A binder for this site had to recognize a surface on which carboxylates, greasy side chains and exposed loop backbone lay close together. Covering nonpolar atoms is generally favorable, but stripping water from a neighboring charge is costly unless a partner replaces it. The target was a bacterial hydrolase of the Cof group, in subfamily IIB of the haloacid dehalogenase superfamily.

Target sequence: MKTLYVSDLDGTLLRTNQKTSDFTNKIINELVEEGLLFSYATARSYNTSHKVTEGMTADFPLIVYNGVFVRDNASGEMLLKNFFDEEIKEVVLELIEHDLSPIVYAYVDGVERFTFNIDEVNDVTLEFALTRENDSRYRPIKSLEELIAGEIFYLTLIDDESKLKPFYDKYKDKYHCFFQKDMYTGNQWLEIIPKNASKANAIKQLKDMLNCDRLVVFGDGVNDIDMFEIADEAYAVENAVDELKEIATGVIACNDEDGVAKWLYERVKGESIK

Starting design, a 72-residue minibinder: LSPRVQRYLEMMRALFRAFDAGDDERVLALFKRRDGGGDDELARFNLAFMKSLTPEQIDEFREERVDKYDKR

A model of the two together, with the target as the first chain:
Amino acid sequence: MKTLYVSDLDGTLLRTNQKTSDFTNKIINELVEEGLLFSYATARSYNTSHKVTEGMTADFPLIVYNGVFVRDNASGEMLLKNFFDEEIKEVVLELIEHDLSPIVYAYVDGVERFTFNIDEVNDVTLEFALTRENDSRYRPIKSLEELIAGEIFYLTLIDDESKLKPFYDKYKDKYHCFFQKDMYTGNQWLEIIPKNASKANAIKQLKDMLNCDRLVVFGDGVNDIDMFEIADEAYAVENAVDELKEIATGVIACNDEDGVAKWLYERVKGESIK
Amino acid sequence: LSPRVQRYLEMMRALFRAFDAGDDERVLALFKRRDGGGDDELARFNLAFMKSLTPEQIDEFREERVDKYDKR
């Protein structure tokens, strides 16, 4: 019997300072070296995930961009991918016709980019992009042709709720959409990814690829409910939202106490860590 | 810098000047302009956030948003 273990990053595997602890790194590294089948599932990109997990082994695959990609950790090789069909370009055109200029995530000539029309984006979108101008993905452009270039996999809109809500309502059944206020700025976001891209679906594909029989997951937020629902066992950290705890197999120590690493060690070794 | 970025920076400079002067009403108006005419609640949230920052954090915020473009 082979078990796949998958953890969320932010609020779960990461401490509140948005990094894994030395303790978590040591435990995960030891267990993975001994054959533990592990992954994490995150909204973060591959590159950003590496920054927040510095010191952790690269000897397991990763689920990034909310399940849009599964990547080999060491090489960055794309193991599984979920791009939009070409019809997404028509969605971008429709958004622009309604004065909504998105950030478009795509591979352009084989390079991962986030592209935006620097002359057309609103001030809050420009602010988001400028704080990331040193990111290798940064791609300011001025033409529609450039905006929709490449293999698109993720759209982000930041604008008034009243302007975004009609498009959320229109597209939420055709694509996988996130419609929420950003906790740091308070701005309304609409994010659109391919219909079949989700943490749950990426985990199912990874489980099949690794020929695993069971799934154990760890999470903290409402965005973890989908992967909790497909797992054989699901553990909410103590800092998790009540809704997730209600459907969890159990509640474990909070992220700042390294709850995931402690639970994994006890499960695999049959003993508590002091 | 593009003219679009220059207009954004001018707005943010005015915002920091108004904040330094304690002119809350003007800071709120500038946040509402940046936010595309959103309601007063969002502007108040952002003003409260700025008021929660230490002087050192304000300097870092200004550097990240505005002052770094003056050092070219």
């Amino acid at each position: 019997m082979k078990t796949l273990y998958v953890s969320d990053l932010d609020g779960t595997l990461l401490r509140t300072n948005q990094k894994t602890s030395d303790f978590t790194n040591k435990i995960i590294n030891e267990l993975v070296e001994e054959g533990l089948l592990f992954s994490y599932a995150t909204a973060r990109s591959y590159n950003t995930s590496h920054k927040v997990t510095e010191g952790m082994t690269a000897d397991f695959p990763l689920i990034v961009y909310n399940g849009v990609f599964v990547r080999d950790n060491a090489s960055g090789e794309m193991l599984l991918k979920n791009f939009f069909d070409e019809e997404i370009k028509e969605v971008v055109l429709e958004l622009i016709e309604h004065d909504l200029s998105p950030i478009v995530y795509a591979y352009v000539d084989g390079v991962e980019r986030f592209t935006f029309n620097i002359d057309e984006v609103n001030d809050v979108t420009l602010e988001f992009a400028l704080t990331r101008e040193n990111d290798s993905r940064y791609r300011p452009i001025k033409s529609l042709e450039e905006l929709i270039a490449g293999e698109i996999f993720y759209l982000t809109l930041i604008d008034d709720e009243s302007k975004l809500k009609p498009f959320y309502d229109k597209y939420k059944d055709k694509y996988h959409c996130f419609f929420q206020k950003d906790m740091y700025t308070g701005n309304q976001w609409l994010e659109i990814i391919p219909k079949n891209a989700s943490k749950a679906n990426a985990i199912k594909q990874l489980k099949d690829m690794l020929n695993c029989d069971r799934l154990v997951v760890f999470g903290d937020g409402v965005n973890d409910i989908d992967m909790f629902e497909i797992a054989d066992e699901a553990y909410a950290v103590e800092n998790a939202v009540d809704e997730l705890k209600e459907i969890a197999t159990g509640v474990i120590a909070c992220n700042d106490e390294d709850g995931v690493a402690k639970w994994l060690y006890e499960r695999v070794k049959g003993e508590s860590i002091k | 810098l593009s003219p679009r970025v220059q207009r954004y920076l001018e707005m943010m400079r005015a915002l920091f000047r108004a904040f330094d002067a304690g002119d809350d009403e003007r800071v709120l108006a500038l946040f509402k302009r940046r936010d595309g005419g959103g309601d007063d609640e969002l502007a108040r949230f952002n003003l409260a956030f700025m008021k929660s920052l230490t002087p050192e954090q304000i300097d870092e915020f200004r550097e990240e948003r505005v002052d770094k473009y003056d050092k070219r």

Every structure and every effect on binding described here was computed, not measured.

Changing leucine 42 to phenylalanine and phenylalanine 45 to serine was predicted to make the binder less potent. Both positions lay in its third helix, facing a target loop. Phe42 kept the contact with target Gly186 and reached Lys181, but Ser45 gave up the packing against Thr185 and Gly186. Losing that ring may have outweighed the gain, although the edits were not separated. The starting design was retained.

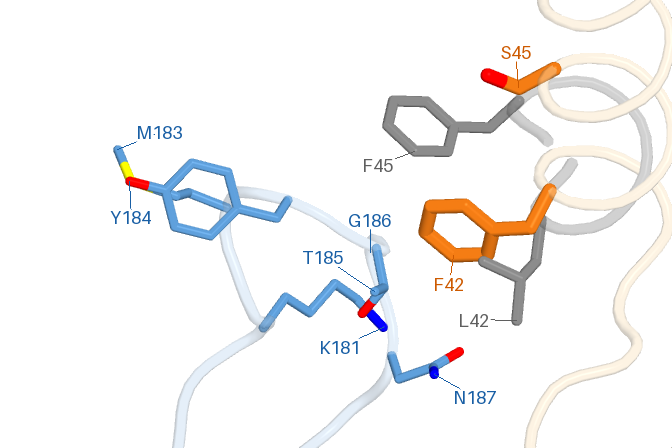
Leucine 42 to phenylalanine and phenylalanine 45 to serine near target Lys181, Thr185 and Gly186, with old side chains gray, new ones orange and target residues blue. In every panel, a dashed line is a polar contact in that particular model; the text goes by what most predictions agree on, which may be fewer bonds.

Tyrosine 69 to arginine made modelled binding weaker. In the fourth helix, the tyrosine had packed against target Glu133 and hydrogen-bonded to it. Arginine formed a salt bridge there and reached target Leu130, but binder Met11, Leu42 and Phe45 each lost a packing contact. The new charge pair apparently did not repay those losses, and the edit was dropped.

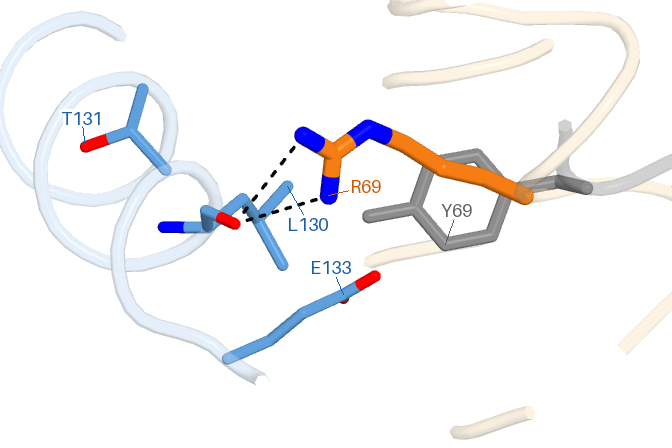
Tyrosine 69 to arginine beside target Leu130, Thr131 and Glu133.

Relative to the starting design, phenylalanine 45 to glutamine was expected to bind far worse. The variant had no reliable placement on the target and was discarded. A flexible amide was perhaps a poor substitute for the ring that had rested on target Thr185 and Gly186.

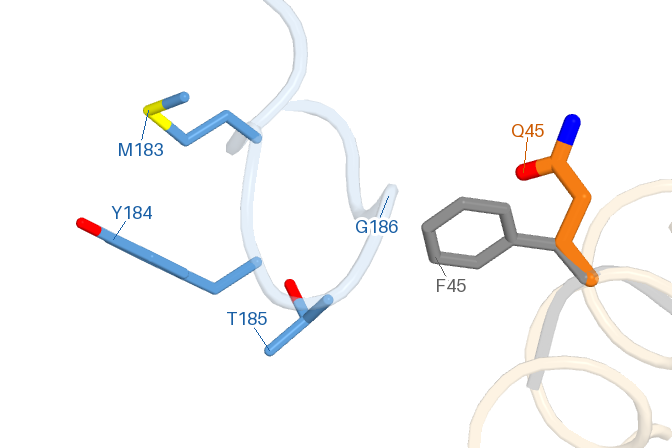
Phenylalanine 45 to glutamine, overlaid on the earlier pose beside target Met183 through Gly186.

When the edit was instead phenylalanine 45 to histidine, predicted binding improved. Packing on target Thr185 and Gly186 gave way to a hydrogen bond with the backbone of Tyr184. Histidine plausibly suited this loop because, unlike serine or glutamine, it presented a polar group on a flat, rigid ring. This became the best design so far.

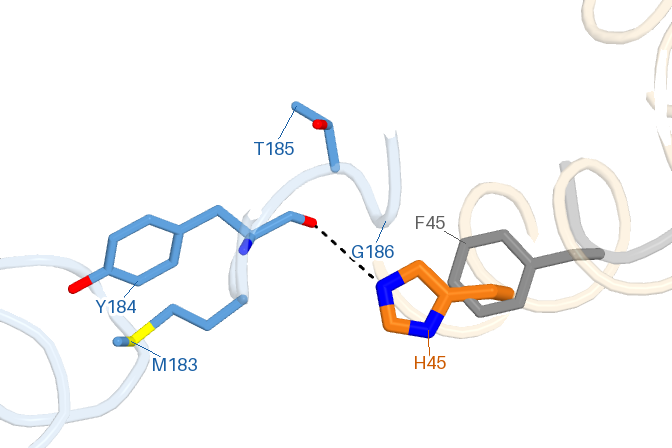
Phenylalanine 45 to histidine beside target Tyr184, Thr185 and Gly186.

The variant combining arginine 4 to aspartate with aspartate 35 to arginine had much lower computed affinity. In the first helix, Arg4 had formed a salt bridge with target Asp123, hydrogen-bonded to the Val121 backbone and lain against Leu126. Aspartate instead put a negative charge near target Asp119. Arg35, in the second helix, paired with Asp123, but the binder shifted and lost packing elsewhere. Repulsion probably contributed, and neither edit was kept.

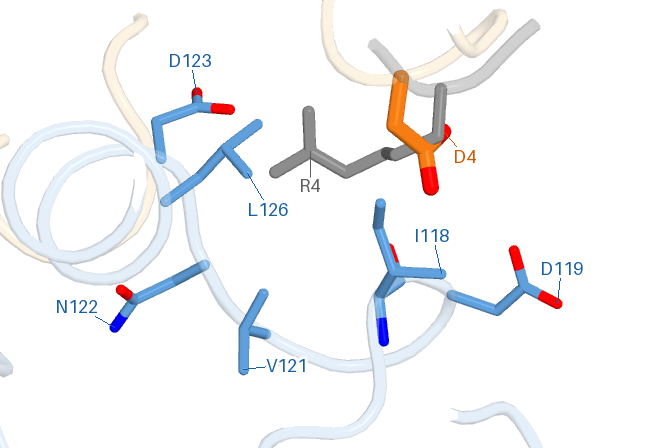
Arginine 4 to aspartate near target Asp119, Val121, Asp123 and Leu126.

Tyrosine 8 to glycine was predicted to leave the binder far less potent than the best design so far. This first-helix tyrosine had spanned target Asp123, Leu126, Glu127 and Leu130, hydrogen-bonding to Glu127. Glycine offered no side chain and may also have loosened the helix. No convincing complex emerged, and tyrosine stayed.

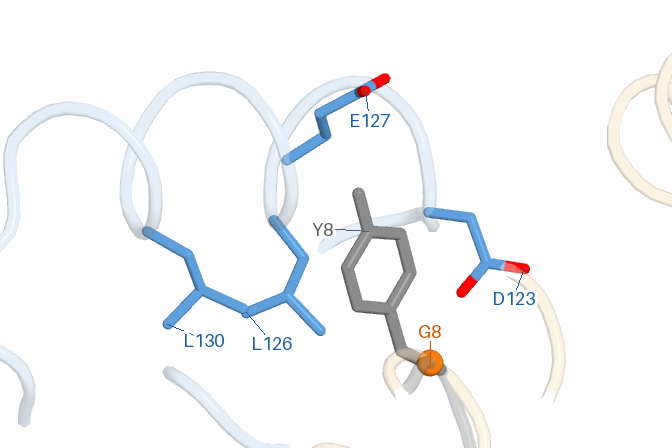
Tyrosine 8 to glycine, overlaid on the earlier pose beside target Asp123, Leu126, Glu127 and Leu130.

Asparagine 46 to histidine weakened computed binding and was set aside. Either residue at this third-helix position hydrogen-bonded to the backbone of target Thr185, so the local contact did not explain the result. Farther away, binder Arg65 lost its packing on target Thr131, and binder Lys68 its hydrogen bond to the Leu130 backbone.

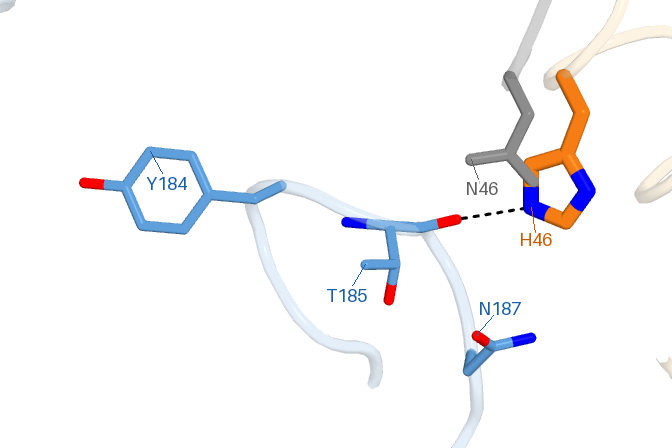
Asparagine 46 to histidine near target Tyr184, Thr185 and Asn187.

Compared with the best design so far, arginine 4 to glutamine was expected to bind much worse. Its position on the target was uncertain, and it was rejected. Shorter and neutral, glutamine could not reproduce the salt bridge to target Asp123, which suggested that merely avoiding a negative charge here was not enough.

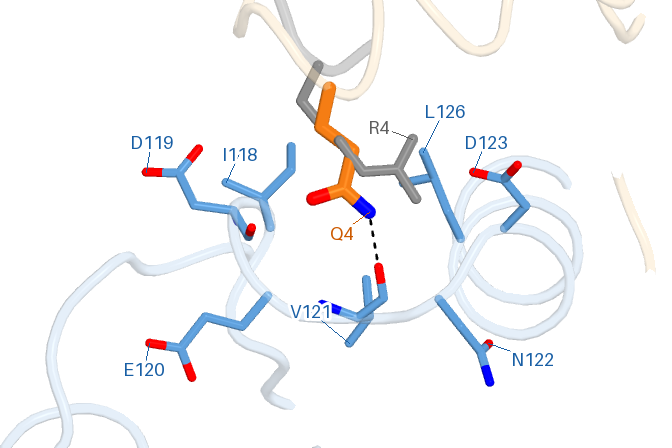
Arginine 4 to glutamine near target Val121, Asp123 and Leu126.

When isoleucine 58 to valine and tyrosine 69 to tryptophan were introduced together, modelled binding improved. Both lay in the fourth helix, where position 58 made no lasting target contact before or after. Trp69 gave up the hydrogen bond to target Glu133 but packed against both Glu133 and Leu130. The broader ring was a plausible cause, though a contribution from valine could not be excluded. Both edits were carried forward.

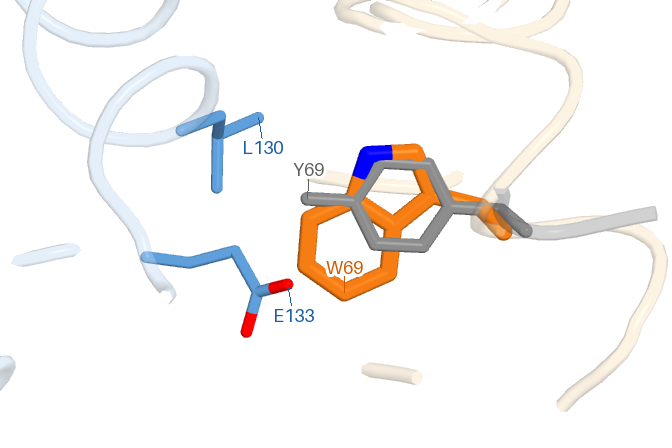
Tyrosine 69 to tryptophan beside target Leu130 and Glu133.

For tyrosine 8 to serine, predicted affinity was far lower, and the edit was abandoned. No dependable bound arrangement was found. Serine retained a hydroxyl, but presumably lacked both the reach to deliver it to target Glu127 and the surface to cover Leu126 and Leu130.

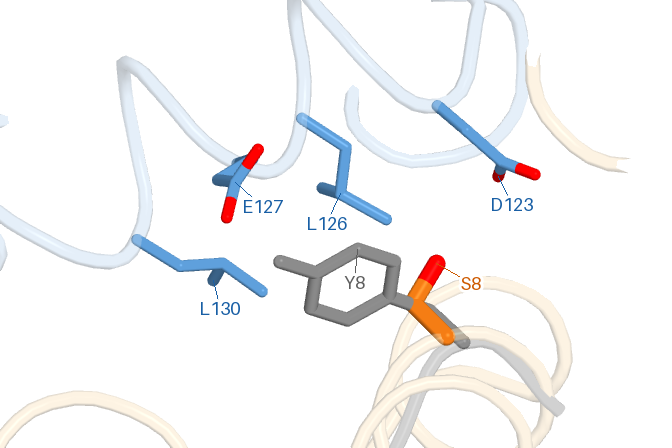
Tyrosine 8 to serine, overlaid on the earlier pose beside target Leu126, Glu127 and Leu130.

Methionine 11 to leucine rendered the binder much less potent in the prediction. Met11, in the first helix, had rested against target Asp123, whereas the variant could not be placed with confidence. That modest contact hardly explained so large a loss, although branched leucine may have fitted poorly where a flexible chain had lain. Methionine was retained.

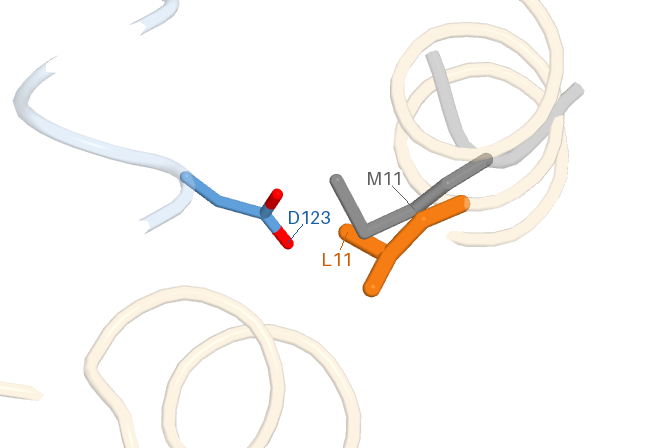
Methionine 11 to leucine beside target Asp123.

Arginine 34 to methionine, together with arginine 72 to lysine, made computed binding far weaker. At the binder's end, Lys72 preserved the salt bridge to target Glu133. In the second helix, Met34 touched target Asp123 but surrendered arginine's packing on Val124 and salt bridge to Glu127. Binder Tyr8 and Lys68 also lost hydrogen bonds. The missing charge at position 34 seemed the likelier cause, and both edits were dropped.

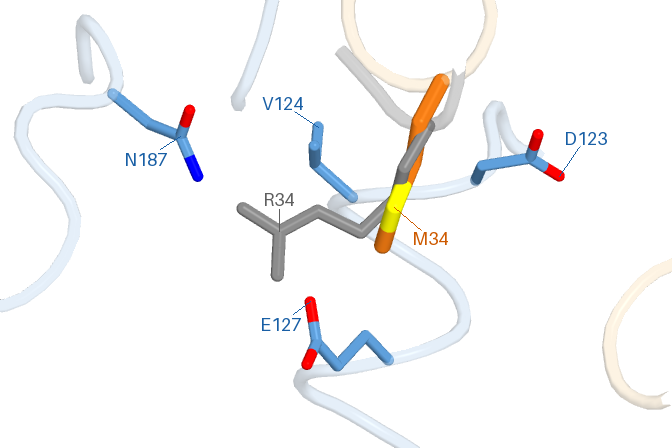
Arginine 34 to methionine near target Asp123, Val124 and Glu127.

Relative to the best design so far, tyrosine 8 to lysine with asparagine 46 to glycine was expected to bind far worse. The variant lacked a credible pose and was discarded. Binder Asn46 had by then only grazed target Thr185, so suspicion fell on the lost tyrosine ring, though glycine might also have destabilized the third helix.

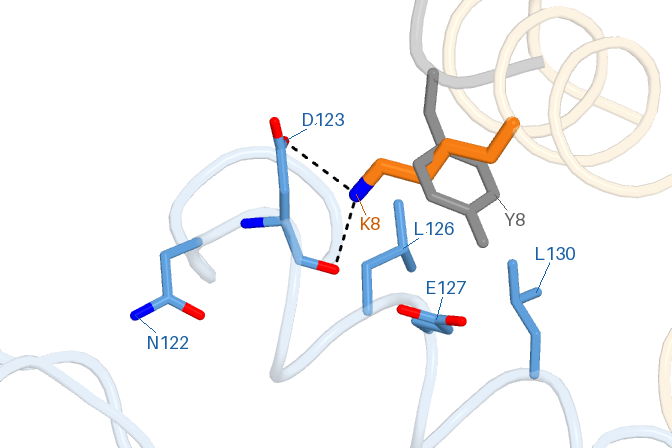
Tyrosine 8 to lysine near target Asp123, Leu126, Glu127 and Leu130.

When aspartate 35 to asparagine was introduced, predicted binding improved, and the edit was kept. Both side chains only brushed target Val124, Asp160 and Asn187. Elsewhere, binder His45 and Asn46 regained hydrogen bonds to the backbone of target Tyr184 and Thr185, respectively. Removing a negative charge near an acidic surface may have let the binder settle more closely.

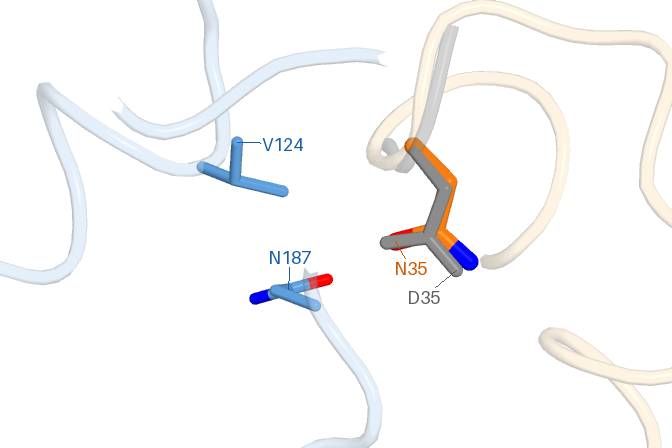
Aspartate 35 to asparagine near target Val124 and Asn187.

That variant was the best overall, carrying Asn35, His45, Val58 and Trp69. Its interface was modelled with confidence, and its predicted binding was far better than that of the starting design.

Final sequence: LSPRVQRYLEMMRALFRAFDAGDDERVLALFKRRNGGGDDELARHNLAFMKSLTPEQVDEFREERVDKWDKR

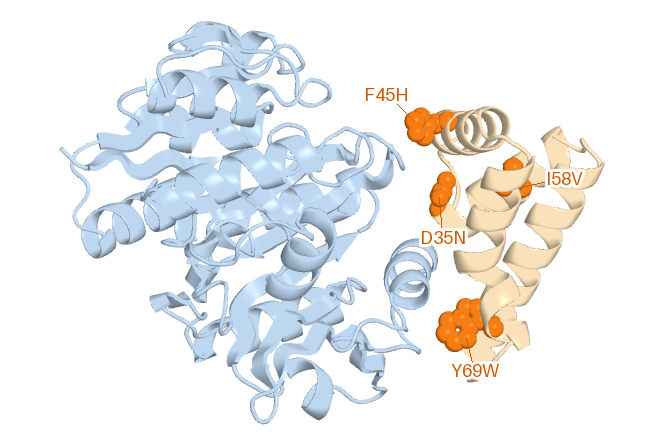
The whole final complex, with the target pale blue, the binder pale orange and side chains that differ from the start as orange spheres.

The predictions favored a binder that met the target's acidic helix with both positive charge and broad rings. Binder Arg4 paired with target Asp123, while Arg34 and Arg65 paired with Glu127. Binder Tyr8 covered target Leu126 and Leu130, with flexible Met11 alongside, and Trp69 extended the packing toward Glu133. At the target loop around Tyr184 and Thr185, the preference was for backbone hydrogen bonds from a polar ring at binder position 45 and a small amide at 46. A neutral amide was preferred to an acid at 35. The changes to avoid, by the same predictions, were removing the rings at 8 or 45, giving up the arginines at 4 or 34, placing leucine at 11, and trading the aromatic residue at 69 for another salt bridge.